# Mutating an antibody Fv against the NrdR ATP-cone domain

A lysine on a target loop meets a valine, a tyrosine and a glutamate from the starting antibody's heavy chain. It belongs to the ATP-cone domain of the transcriptional repressor NrdR from Limosilactobacillus reuteri subsp. reuteri. All structures here are computed, and each outcome reflects a prediction rather than a measured affinity.

Target: LLVIKKDGTRQEFSRQKILNGIVRSAEKRPVSMERLTKIADKVEKQIRSIGESEVSSQIIGKFVMNELKGVDEIAYIRFASVYRQFKDVDA

Starting Fv: VH: EVQLQESGPGLAKPSQTLSLTCSVTGSSVTSDVWNWIRKFPGNKLEYMGYISFEGRSDYNPSLKSQISITRDTSKNHYYLQLNSVTTEDTATYYCAREDISYDLLDVWGTGTTVTVSS VL: DIVLTQSPASLPVSLGQRATISCRASKSLDELFAIFLHWYQQKPGQPPKPLIYLVSNLQSGVPARFSGSGSGTDFTLNIHPVEEEDAATYYCQHYANALFTFGGGTKLEIK

Here is the predicted structure of the unmutated complex.
């Protein structure tokens, strides 16, 4: 399973990289590592259920934002702010 | 407009505890993440630690045994305490607000210089 | 632990010319969603101020003559054309694991 980045490059899918992004967004927030790990697991299941050999990092980001929305509002805003800025240079 | 101002003793002797205050105006100490950074002679910057929205603190591992960061919500201040200082703790100390969205230090105080000498 | 090495330490430049400042990380800073590499400017007698965030985004009020680029381990701050007010020390900074790591600084001087 390959991830297609915004610049068109490809890298191997890594649950750990997804978890790292989630953990970073929840740093300094009262959210347990257990909850964050479950988000990463759920996002991985969603990605693999698409059934494709390649997925965009943009779709992964949308799955992560959707899961964070119900967990911690500040972690959600933090992730969304970074994700949108890195994605949309000419916004 | 958010403004930060450090205050402290200017001079300290080795083995003493250094205590600094950051006075915050234009925002509440409970609504942001607040940091301490120092700049050594020679212009190297060192991150020291933070106090969060809920009043929890965490520190640069290199300072963990010496440092405490606390706050007083009624005065809208936060504090740095550094135990058992040496001449190597001579620096300009800055307080700074964190823009948590991008993890950068967006507003800094003017700095207070502390010299540690015998 | 990540080390940021800036070069040059001192950069004399003529007005109107290009200044190029390098920041090299001891390991790749690439993450899936972003690169948390920022630039700060510190003018004499002032505290540091953010200049560029997430590699290439200008802070509000920063003139377009400033630009940032890079990925992996190599990052660059460019100033073109250099103006008198740009005399300052510039720091790159990385954030990870609740820790802010700074480069050693580059002092830009107008010659």
């Amino acid at each position: 399973l390959l991830v297609i980045k915004k610049d068109g490059t490809r890298q191997e899918f890594s649950r750990q990289k997804i978890l790292n992004g989630i953990v970073r967004s929840a740093e300094k927030r009262p959210v347990s590592m257990e909850r964050l790990t479950k988000i990463a697991d759920k996002v991985e299941k969603q990605i693999r259920s698409i059934g494709e050999s390649e997925v965009s990092s943009q779709i992964i980001g949308k799955f992560v934002m959707n899961e964070l929305k119900g967990v911690d509002e500040i972690a959600y805003i933090r992730f969304a702010s970074v994700y949108r800025q890195f994605k949309d240079v000419d916004a | 407009e958010v403004q930060l101002q450090e205050s402290g003793p200017g001079l300290a002797k080795p083995s003493q505890t250094l205590s600094l205050t950051c006075s915050v105006t234009g925002s509440s100490v409970t609504s942001d993440v607040w940091n301490w950074i120092r700049k050594f002679p020679g212009n190297k910057l060192e991150y020291m630690g933070y106090i969060s929205f809920e009043g929890r603190s965490d520190y640069n591992p290199s300072l963990k045994s010496q440092i405490s960061i606390t706050r007083d919500t009624s005065k809208n201040h936060y504090y740095l305490q550094l135990n058992s200082v040496t001449t190597e703790d001579t620096a300009t100390y800055y307080c700074a607000r964190e823009d948590i969205s991008y993890d950068l230090l967006d507003v800094w105080g003017t700095g207070t210089t502390v010299t540690v000498s015998s | 632990d990540i080390v940021l090495t800036q070069s040059p330490a001192s950069l004399p430049v003529s007005l109107g010319q290009r200044a190029t400042i390098s920041c090299r990380a001891s390991k790749s800073l690439d993450e899936l969603f972003a690169i948390f590499l920022h630039w700060y400017q510190q003018k004499p007698g002032q505290p540091p101020k953010p200049l560029i965030y997430l590699v290439s985004n200008l802070q509000s009020g920063v003139p377009a003559r400033f630009s940032g680029s890079g990925s992996g381990t190599d990052f660059t701050l460019n100033i073109h054309p250099v103006e008198e007010e740009d005399a300052a020390t510039y720091y790159c900074q990385h954030y990870a694991n609740a820790l802010f790591t700074f480069g050693g600084g580059t002092k830009l001087e107008i010659k």

Numbering is sequential along each chain. Antibody residues are marked VH or VL; unmarked residues are the target's.

## Trial 1: VH p.Ser101Arg

What does a long, positive side chain do in CDR-H3?

Result: It is predicted to strengthen binding and is carried forward. The serine only grazes Arg78, Ser81 and Val82, whereas the arginine rests against helical Ser81, so extra reach may help. VH Tyr102 gains a hydrogen bond to Gln85 and VL Phe33 adds Ser57 and Phe86, though VH Phe53 leaves Arg29.

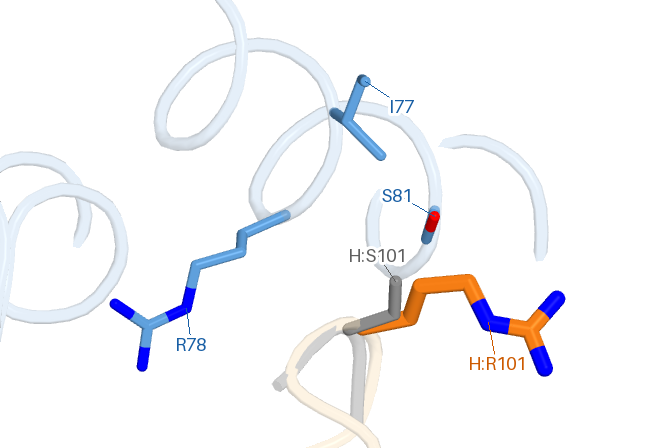
VH p.Ser101Arg with Ile77, Arg78 and Ser81, showing the old side chain in gray, the new in orange and target residues in blue. Each close-up shows one of several predicted models, with close polar atoms joined by dashes; the text counts only contacts that most of the models share.

## Trial 2: VL p.Asn97Thr

How does threonine compare with asparagine in CDR-L3?

Result: Computed binding is about level with the best design so far, and the mutation is dropped. A backbone hydrogen bond to Glu27 disappears, as does the bond from VH Tyr102 to Gln85. New packing, including VL Leu32 against Lys17 and Ile18, may compensate.

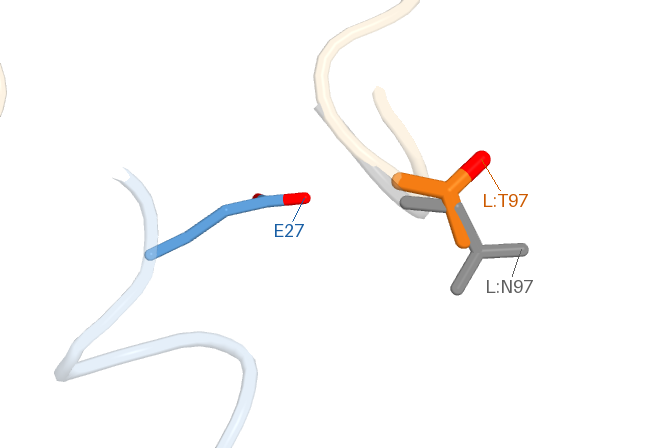
VL p.Asn97Thr beside Glu27.

## Trial 3: VL p.Leu32Gln and VL p.Ala34Ile

What if CDR-L1 becomes polar at one position and bulkier at another?

Result: The pair comes out behind in the prediction. VL Ile34 reaches Val82 and Phe86, but VL Gln32 gives up the leucine's light contact with a largely hydrophobic patch. VL Glu31 loses its salt bridge to Arg24, and VL Phe33 leaves Ser57 and Ile60. Either mutation could be disturbing the loop.

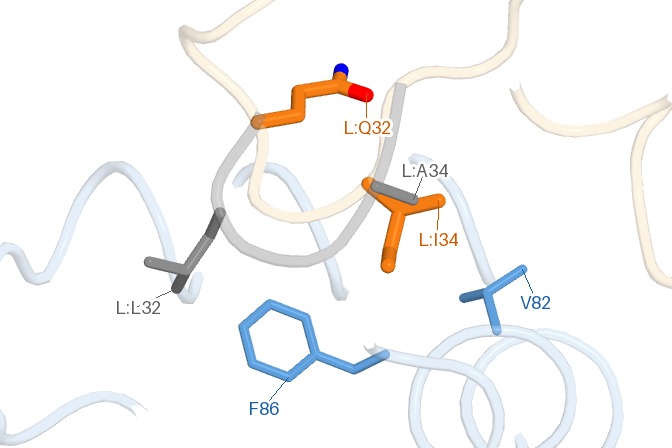
VL p.Leu32Gln and VL p.Ala34Ile with Val82 and Phe86, the old binder superimposed on the new pose.

## Trial 4: VH p.Val33Thr and VH p.Ser52Asp

How do a hydroxyl in CDR-H1 and an acid in CDR-H2 fare?

Result: Predicted affinity is lower. The valine lies against Lys28, while the threonine only brushes it and the aspartate forms no salt bridge. Lysine's hydrocarbon stem may prefer a nonpolar neighbour, though the mutations are not separated.

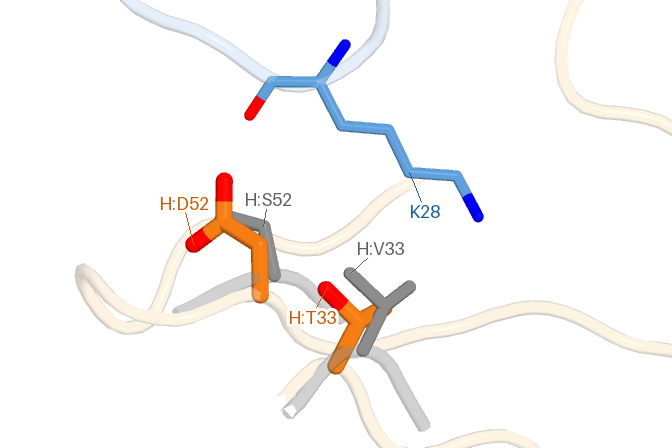
VH p.Val33Thr and VH p.Ser52Asp around Lys28.

## Trial 5: VH p.Arg56Asn

Does removing a positive charge from CDR-H2 matter?

Result: Predicted affinity is essentially unchanged, and the best design so far stays. The arginine merely skims Lys28, Arg29 and Pro30, and the asparagine makes no lasting contact, suggesting a peripheral position.

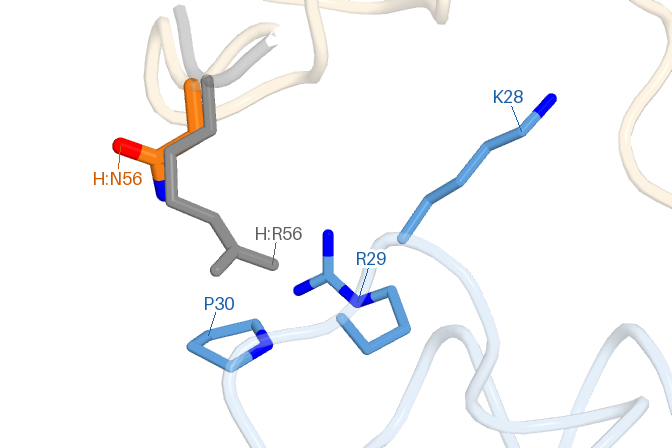
VH p.Arg56Asn near Lys28, Arg29 and Pro30.

## Trial 6: VL p.Phe36Leu and VL p.Ala98Lys

What follows from removing a CDR-L1 ring while lengthening a CDR-L3 side chain?

Result: Computed binding goes up, and both mutations are kept. VL Leu36 still lies against Arg24 but releases Val82. VL Lys98 packs against Glu27, replacing the alanine's backbone hydrogen bond, and their opposite charges may help. VL Leu32 gains Ile18. Yet VL Glu31, VL Tyr95 and VL Asn97 lose polar bonds to Arg24 or Glu27, so the contacts explain the gain poorly, and neither mutation can take sole credit.

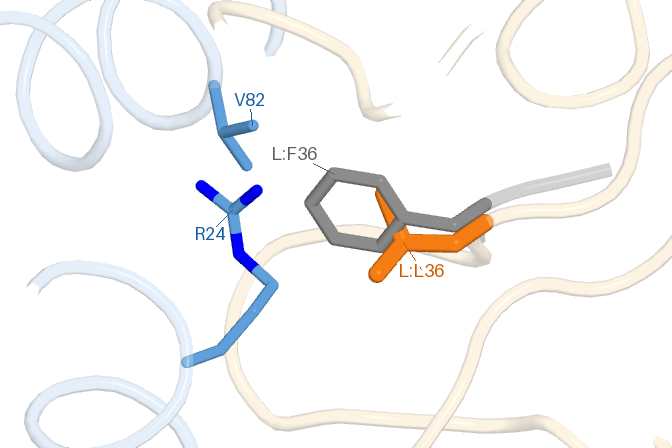
VL p.Phe36Leu with Arg24 and Val82.

## Trial 7: VH p.Ser52Phe and VL p.Phe33Ser

What happens when CDR-H2 gains a phenylalanine and CDR-L1 loses one?

Result: The pair is predicted to weaken binding greatly, and the complex cannot be placed reliably. Beforehand, VL Phe33 sits against Ser57, Ile60, Gly61, Phe79 and Tyr83, a mostly hydrophobic helical surface that serine could hardly cover. A ring at VH 52 might also crowd Lys28.

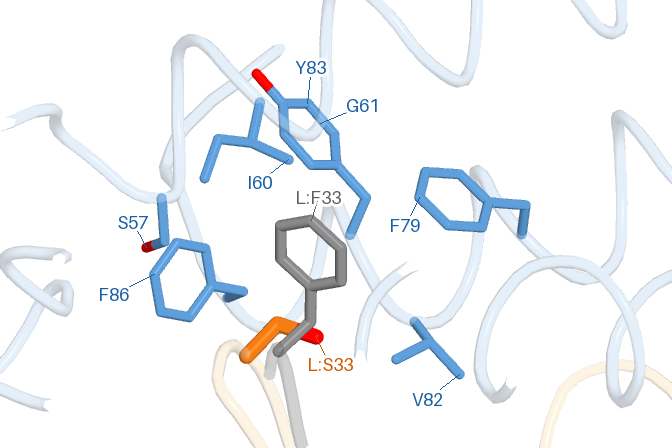
VL p.Phe33Ser, overlaid on the earlier design's pose, with Ser57, Ile60, Gly61, Phe79 and Tyr83.

## Trial 8: VH p.Arg101Asp and VL p.Asn57Lys

How does a charge reversal in CDR-H3 combine with a lysine in CDR-L2?

Result: Predicted affinity is much lower. VH Asp101 keeps Ser81 and adds a hydrogen bond to it, VL Lys57 settles against Gln85, and VL Leu32 leaves Ile18. These contacts do not account for so large a drop. Burying either new charge could be costly.

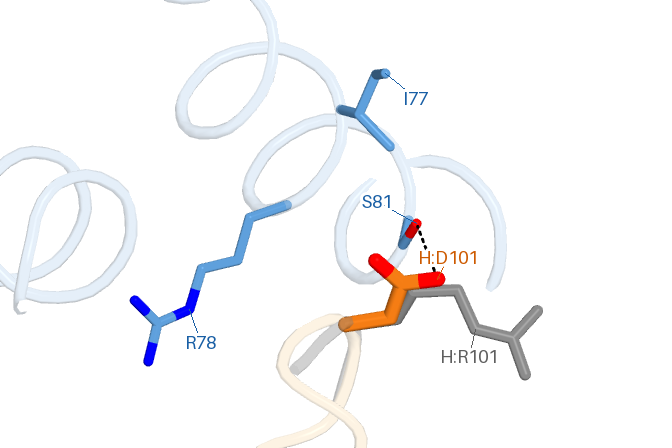
VH p.Arg101Asp with Ile77, Arg78 and Ser81.

## Trial 9: VL p.Leu32Val

Can a shorter hydrophobic residue stand in for this CDR-L1 leucine?

Result: The variant comes out behind in the prediction. Leucine packs against Ile18 and Ile60, whereas valine lies against Lys17 instead. Together with the glutamine in trial 3, this suggests that the position needs both length and nonpolar character.

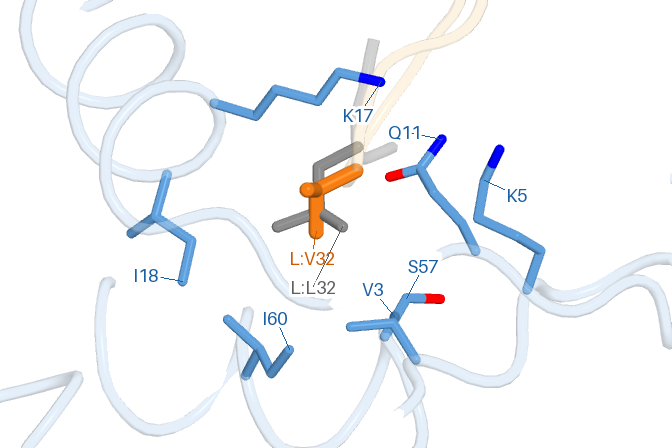
VL p.Leu32Val with Lys17, Ile18 and Ile60 among the surrounding target residues.

## Trial 10: VH p.Ile100Thr and VH p.Arg101Lys

What do these neighbouring CDR-H3 substitutions do together?

Result: Computed binding goes down. The threonine preserves the isoleucine's contacts with Arg78, the lysine keeps Ser81 and adds Ile77, and both gain backbone hydrogen bonds to Arg24. VL Leu32 loses Ile18, but the contacts give no clear cause. Extra hydrogen bonds do not guarantee higher predicted affinity.

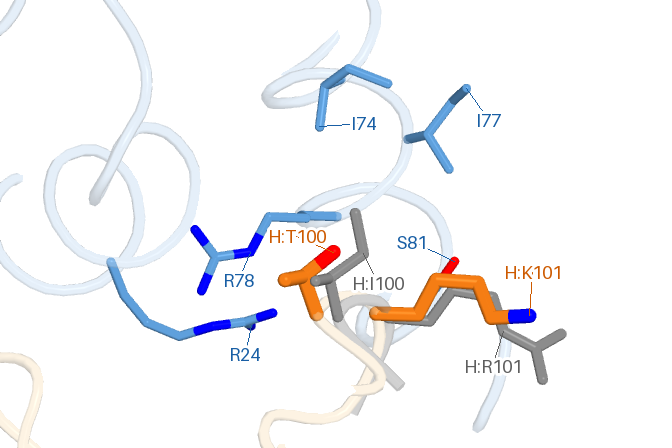
VH p.Ile100Thr and VH p.Arg101Lys with Arg24, Ile77, Arg78 and Ser81.

## Trial 11: VL p.Tyr53Met

What is the effect of replacing a framework ring with a flexible chain?

Result: The prediction is about even, so the tyrosine stays. It rests against Gln85, which methionine only grazes, implying that this contact contributes little.

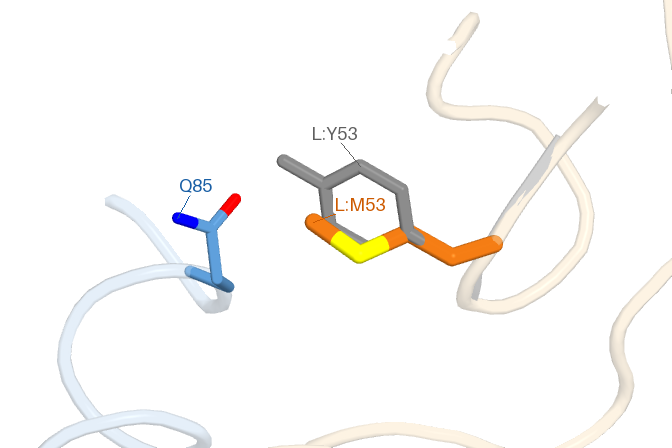
VL p.Tyr53Met beside Gln85.

## Trial 12: VH p.Glu98Tyr

How does an aromatic residue fare in place of this CDR-H3 acid?

Result: Computed binding falls sharply, and no trustworthy arrangement of the complex emerges. The glutamate forms a salt bridge with Lys28. Tyrosine probably deprives that lysine of its countercharge and may also be too bulky.

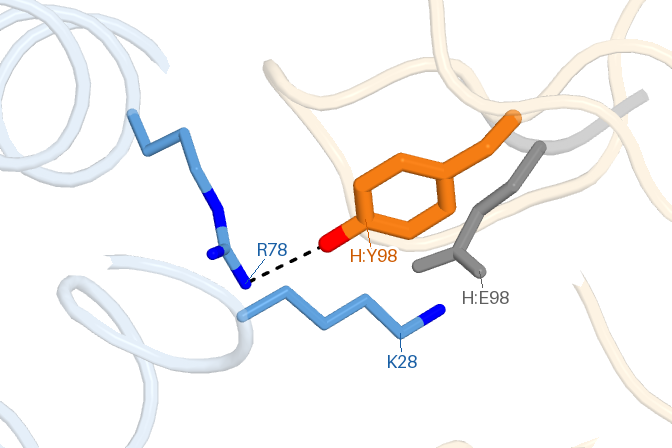
VH p.Glu98Tyr with Lys28 and Arg78.

## Trial 13: VH p.Tyr102His

Does ring type matter at this CDR-H3 position?

Result: Histidine is predicted to weaken binding. Tyrosine lies against Ser81 and Gln85 and hydrogen-bonds to the latter, while histidine only brushes Ser81, probably for lack of reach. Elsewhere, VL Lys98 gains a backbone hydrogen bond to Glu27 and VL Glu31 loses one to Lys5.

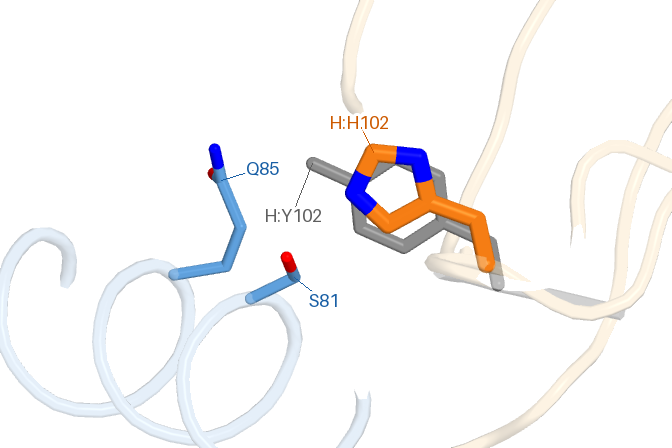
VH p.Tyr102His with Ser81 and Gln85.

## Trial 14: VL p.Asp30His

What does exchanging a CDR-L1 acid for histidine do?

Result: Computed binding hardly moves, and the aspartate is retained. It has no persistent target contact, and histidine just skims Lys17. VL Leu32 loses Ile18 and VL Phe33 loses Ile60 without evident cost, a caution against leaning on any single contact.

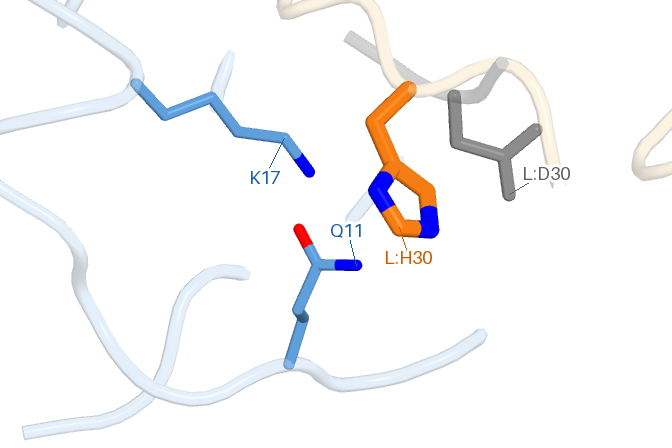
VL p.Asp30His near Gln11 and Lys17.

## Trial 15: VH p.Arg56Asn and VL p.Ala34Gly

What happens when the mutation from trial 5 joins a glycine in CDR-L1?

Result: The pair comes out ahead in the prediction and becomes the best design so far. Neither residue at VH 56 holds a target contact. Glycine loosens the alanine's packing against Val82, and VL Glu31 loses its backbone bond to Lys5, so the contacts do not explain the gain. Glycine may let the loop settle better, but the asparagine was neutral only in an earlier background, leaving the credit uncertain.

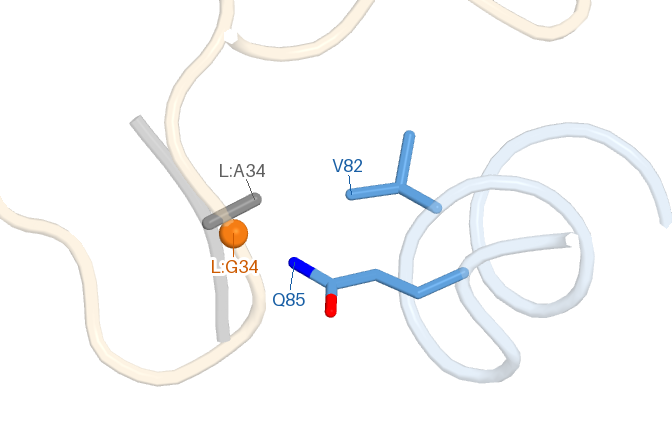
VL p.Ala34Gly with Val82 and Gln85.

## Trial 16: VH p.Asp103Asn

What if a CDR-H3 residue keeps its shape but loses its charge?

Result: Predicted affinity is far lower. The aspartate forms salt bridges with helical Arg24 and Arg78, which asparagine scarcely contacts. VH Phe53 also leaves Ile74, and VH Arg101 loses its backbone bond to Arg24. Since size is conserved, charge is the likely explanation.

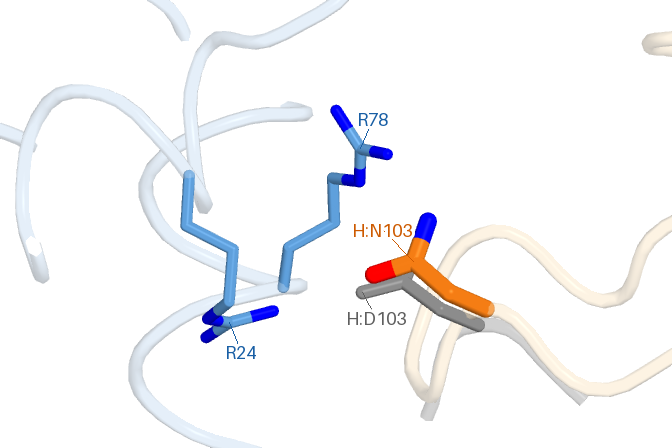
VH p.Asp103Asn with Arg24 and Arg78.

## Trial 17: VH p.Tyr50His and VL p.Tyr95Trp

How do a smaller ring in CDR-H2 and a larger one in CDR-L3 combine?

Result: The variant comes out far behind in the prediction. VH His50 still meets Lys28, and VL Trp95 keeps the packing and hydrogen bond with Glu27 while also reaching Lys28. VH Asp103 gains a salt bridge to Lys28, and VH Arg101 loses its backbone bond to Arg24. The lysine's surroundings may be distorted, but the contacts leave the size of the drop unexplained.

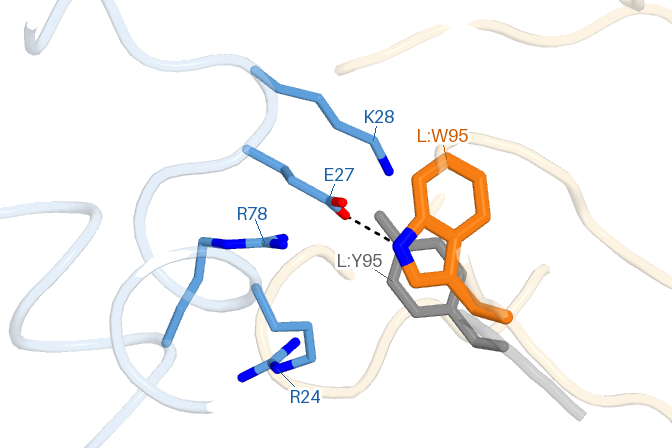
VL p.Tyr95Trp with Arg24, Glu27, Lys28 and Arg78.

## Trial 18: VL p.Gly34Ala and VL p.Leu36Gly

What follows from moving the CDR-L1 glycine to another position?

Result: Computed binding goes down steeply. Like glycine, VL Ala34 only grazes Val82. VL Gly36 abandons the packing on Arg24 that both leucine and phenylalanine provide, and VH Arg101 loses its backbone bond to that arginine, although VL Phe33 gains contacts. Uncovering Arg24 is a plausible cause, but reversing the earlier glycine mutation may contribute.

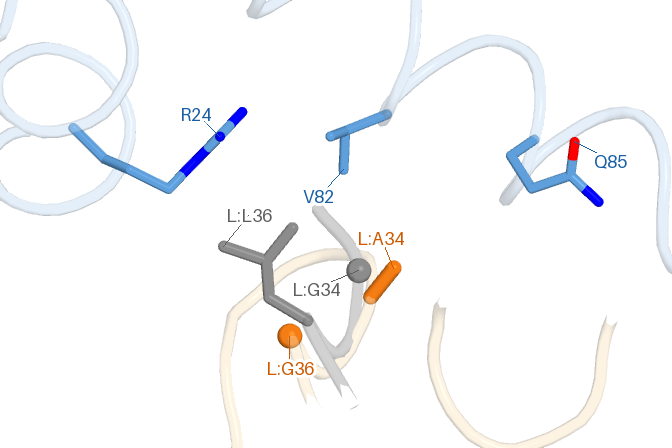
VL p.Gly34Ala and VL p.Leu36Gly with Arg24, Val82 and Gln85.

## The final design

The best design overall comes from trial 15 and carries VH p.Arg56Asn, VH p.Ser101Arg, VL p.Ala34Gly, VL p.Phe36Leu and VL p.Ala98Lys. It comes out far ahead of the start in the prediction, with a confidently modelled interface.

Final Fv: VH: EVQLQESGPGLAKPSQTLSLTCSVTGSSVTSDVWNWIRKFPGNKLEYMGYISFEGNSDYNPSLKSQISITRDTSKNHYYLQLNSVTTEDTATYYCAREDIRYDLLDVWGTGTTVTVSS VL: DIVLTQSPASLPVSLGQRATISCRASKSLDELFGILLHWYQQKPGQPPKPLIYLVSNLQSGVPARFSGSGSGTDFTLNIHPVEEEDAATYYCQHYANKLFTFGGGTKLEIK

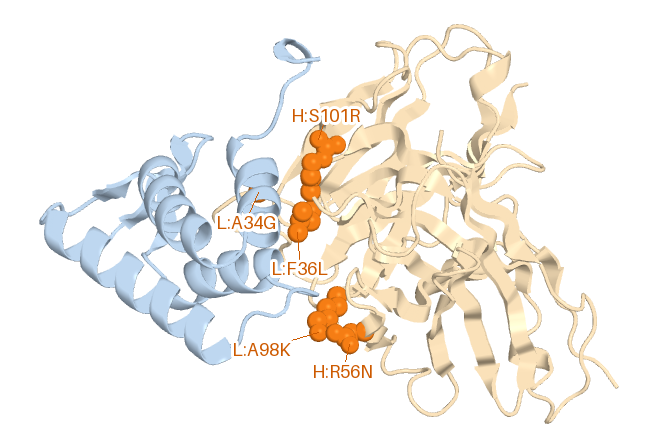
The final complex, with the target in pale blue, the binder in pale orange and side chains that differ from the start as orange spheres.

## What this target wants from a binder

The predictions most clearly favor acids facing the target's positive charges: VH Glu98 at Lys28, and VH Asp103 at Arg24 and Arg78. They also favor a long hydrophobic side chain at VL 32, tyrosine at VH 102 and arginine over serine at VH 101, the last two beside Ser81.

Paired mutations give less certain support for an aromatic VL Phe33 against Ile60, Gly61 and Phe79, for VL Leu36 against Arg24, and for a minimal residue at VL 34. The same caution applies to VH Val33 and VH Tyr50 around Lys28, VH Ile100 at Arg78, and VL Tyr95 and VL Lys98 at Glu27. VH 56, VL 30, VL 53 and VL 97 tolerate the single substitutions tried.

The predictions argue against neutralizing the central acids, stripping away hydrophobic cover, or resizing the rings around Glu27 and Lys28. They also discourage choosing a mutation merely because it adds contacts.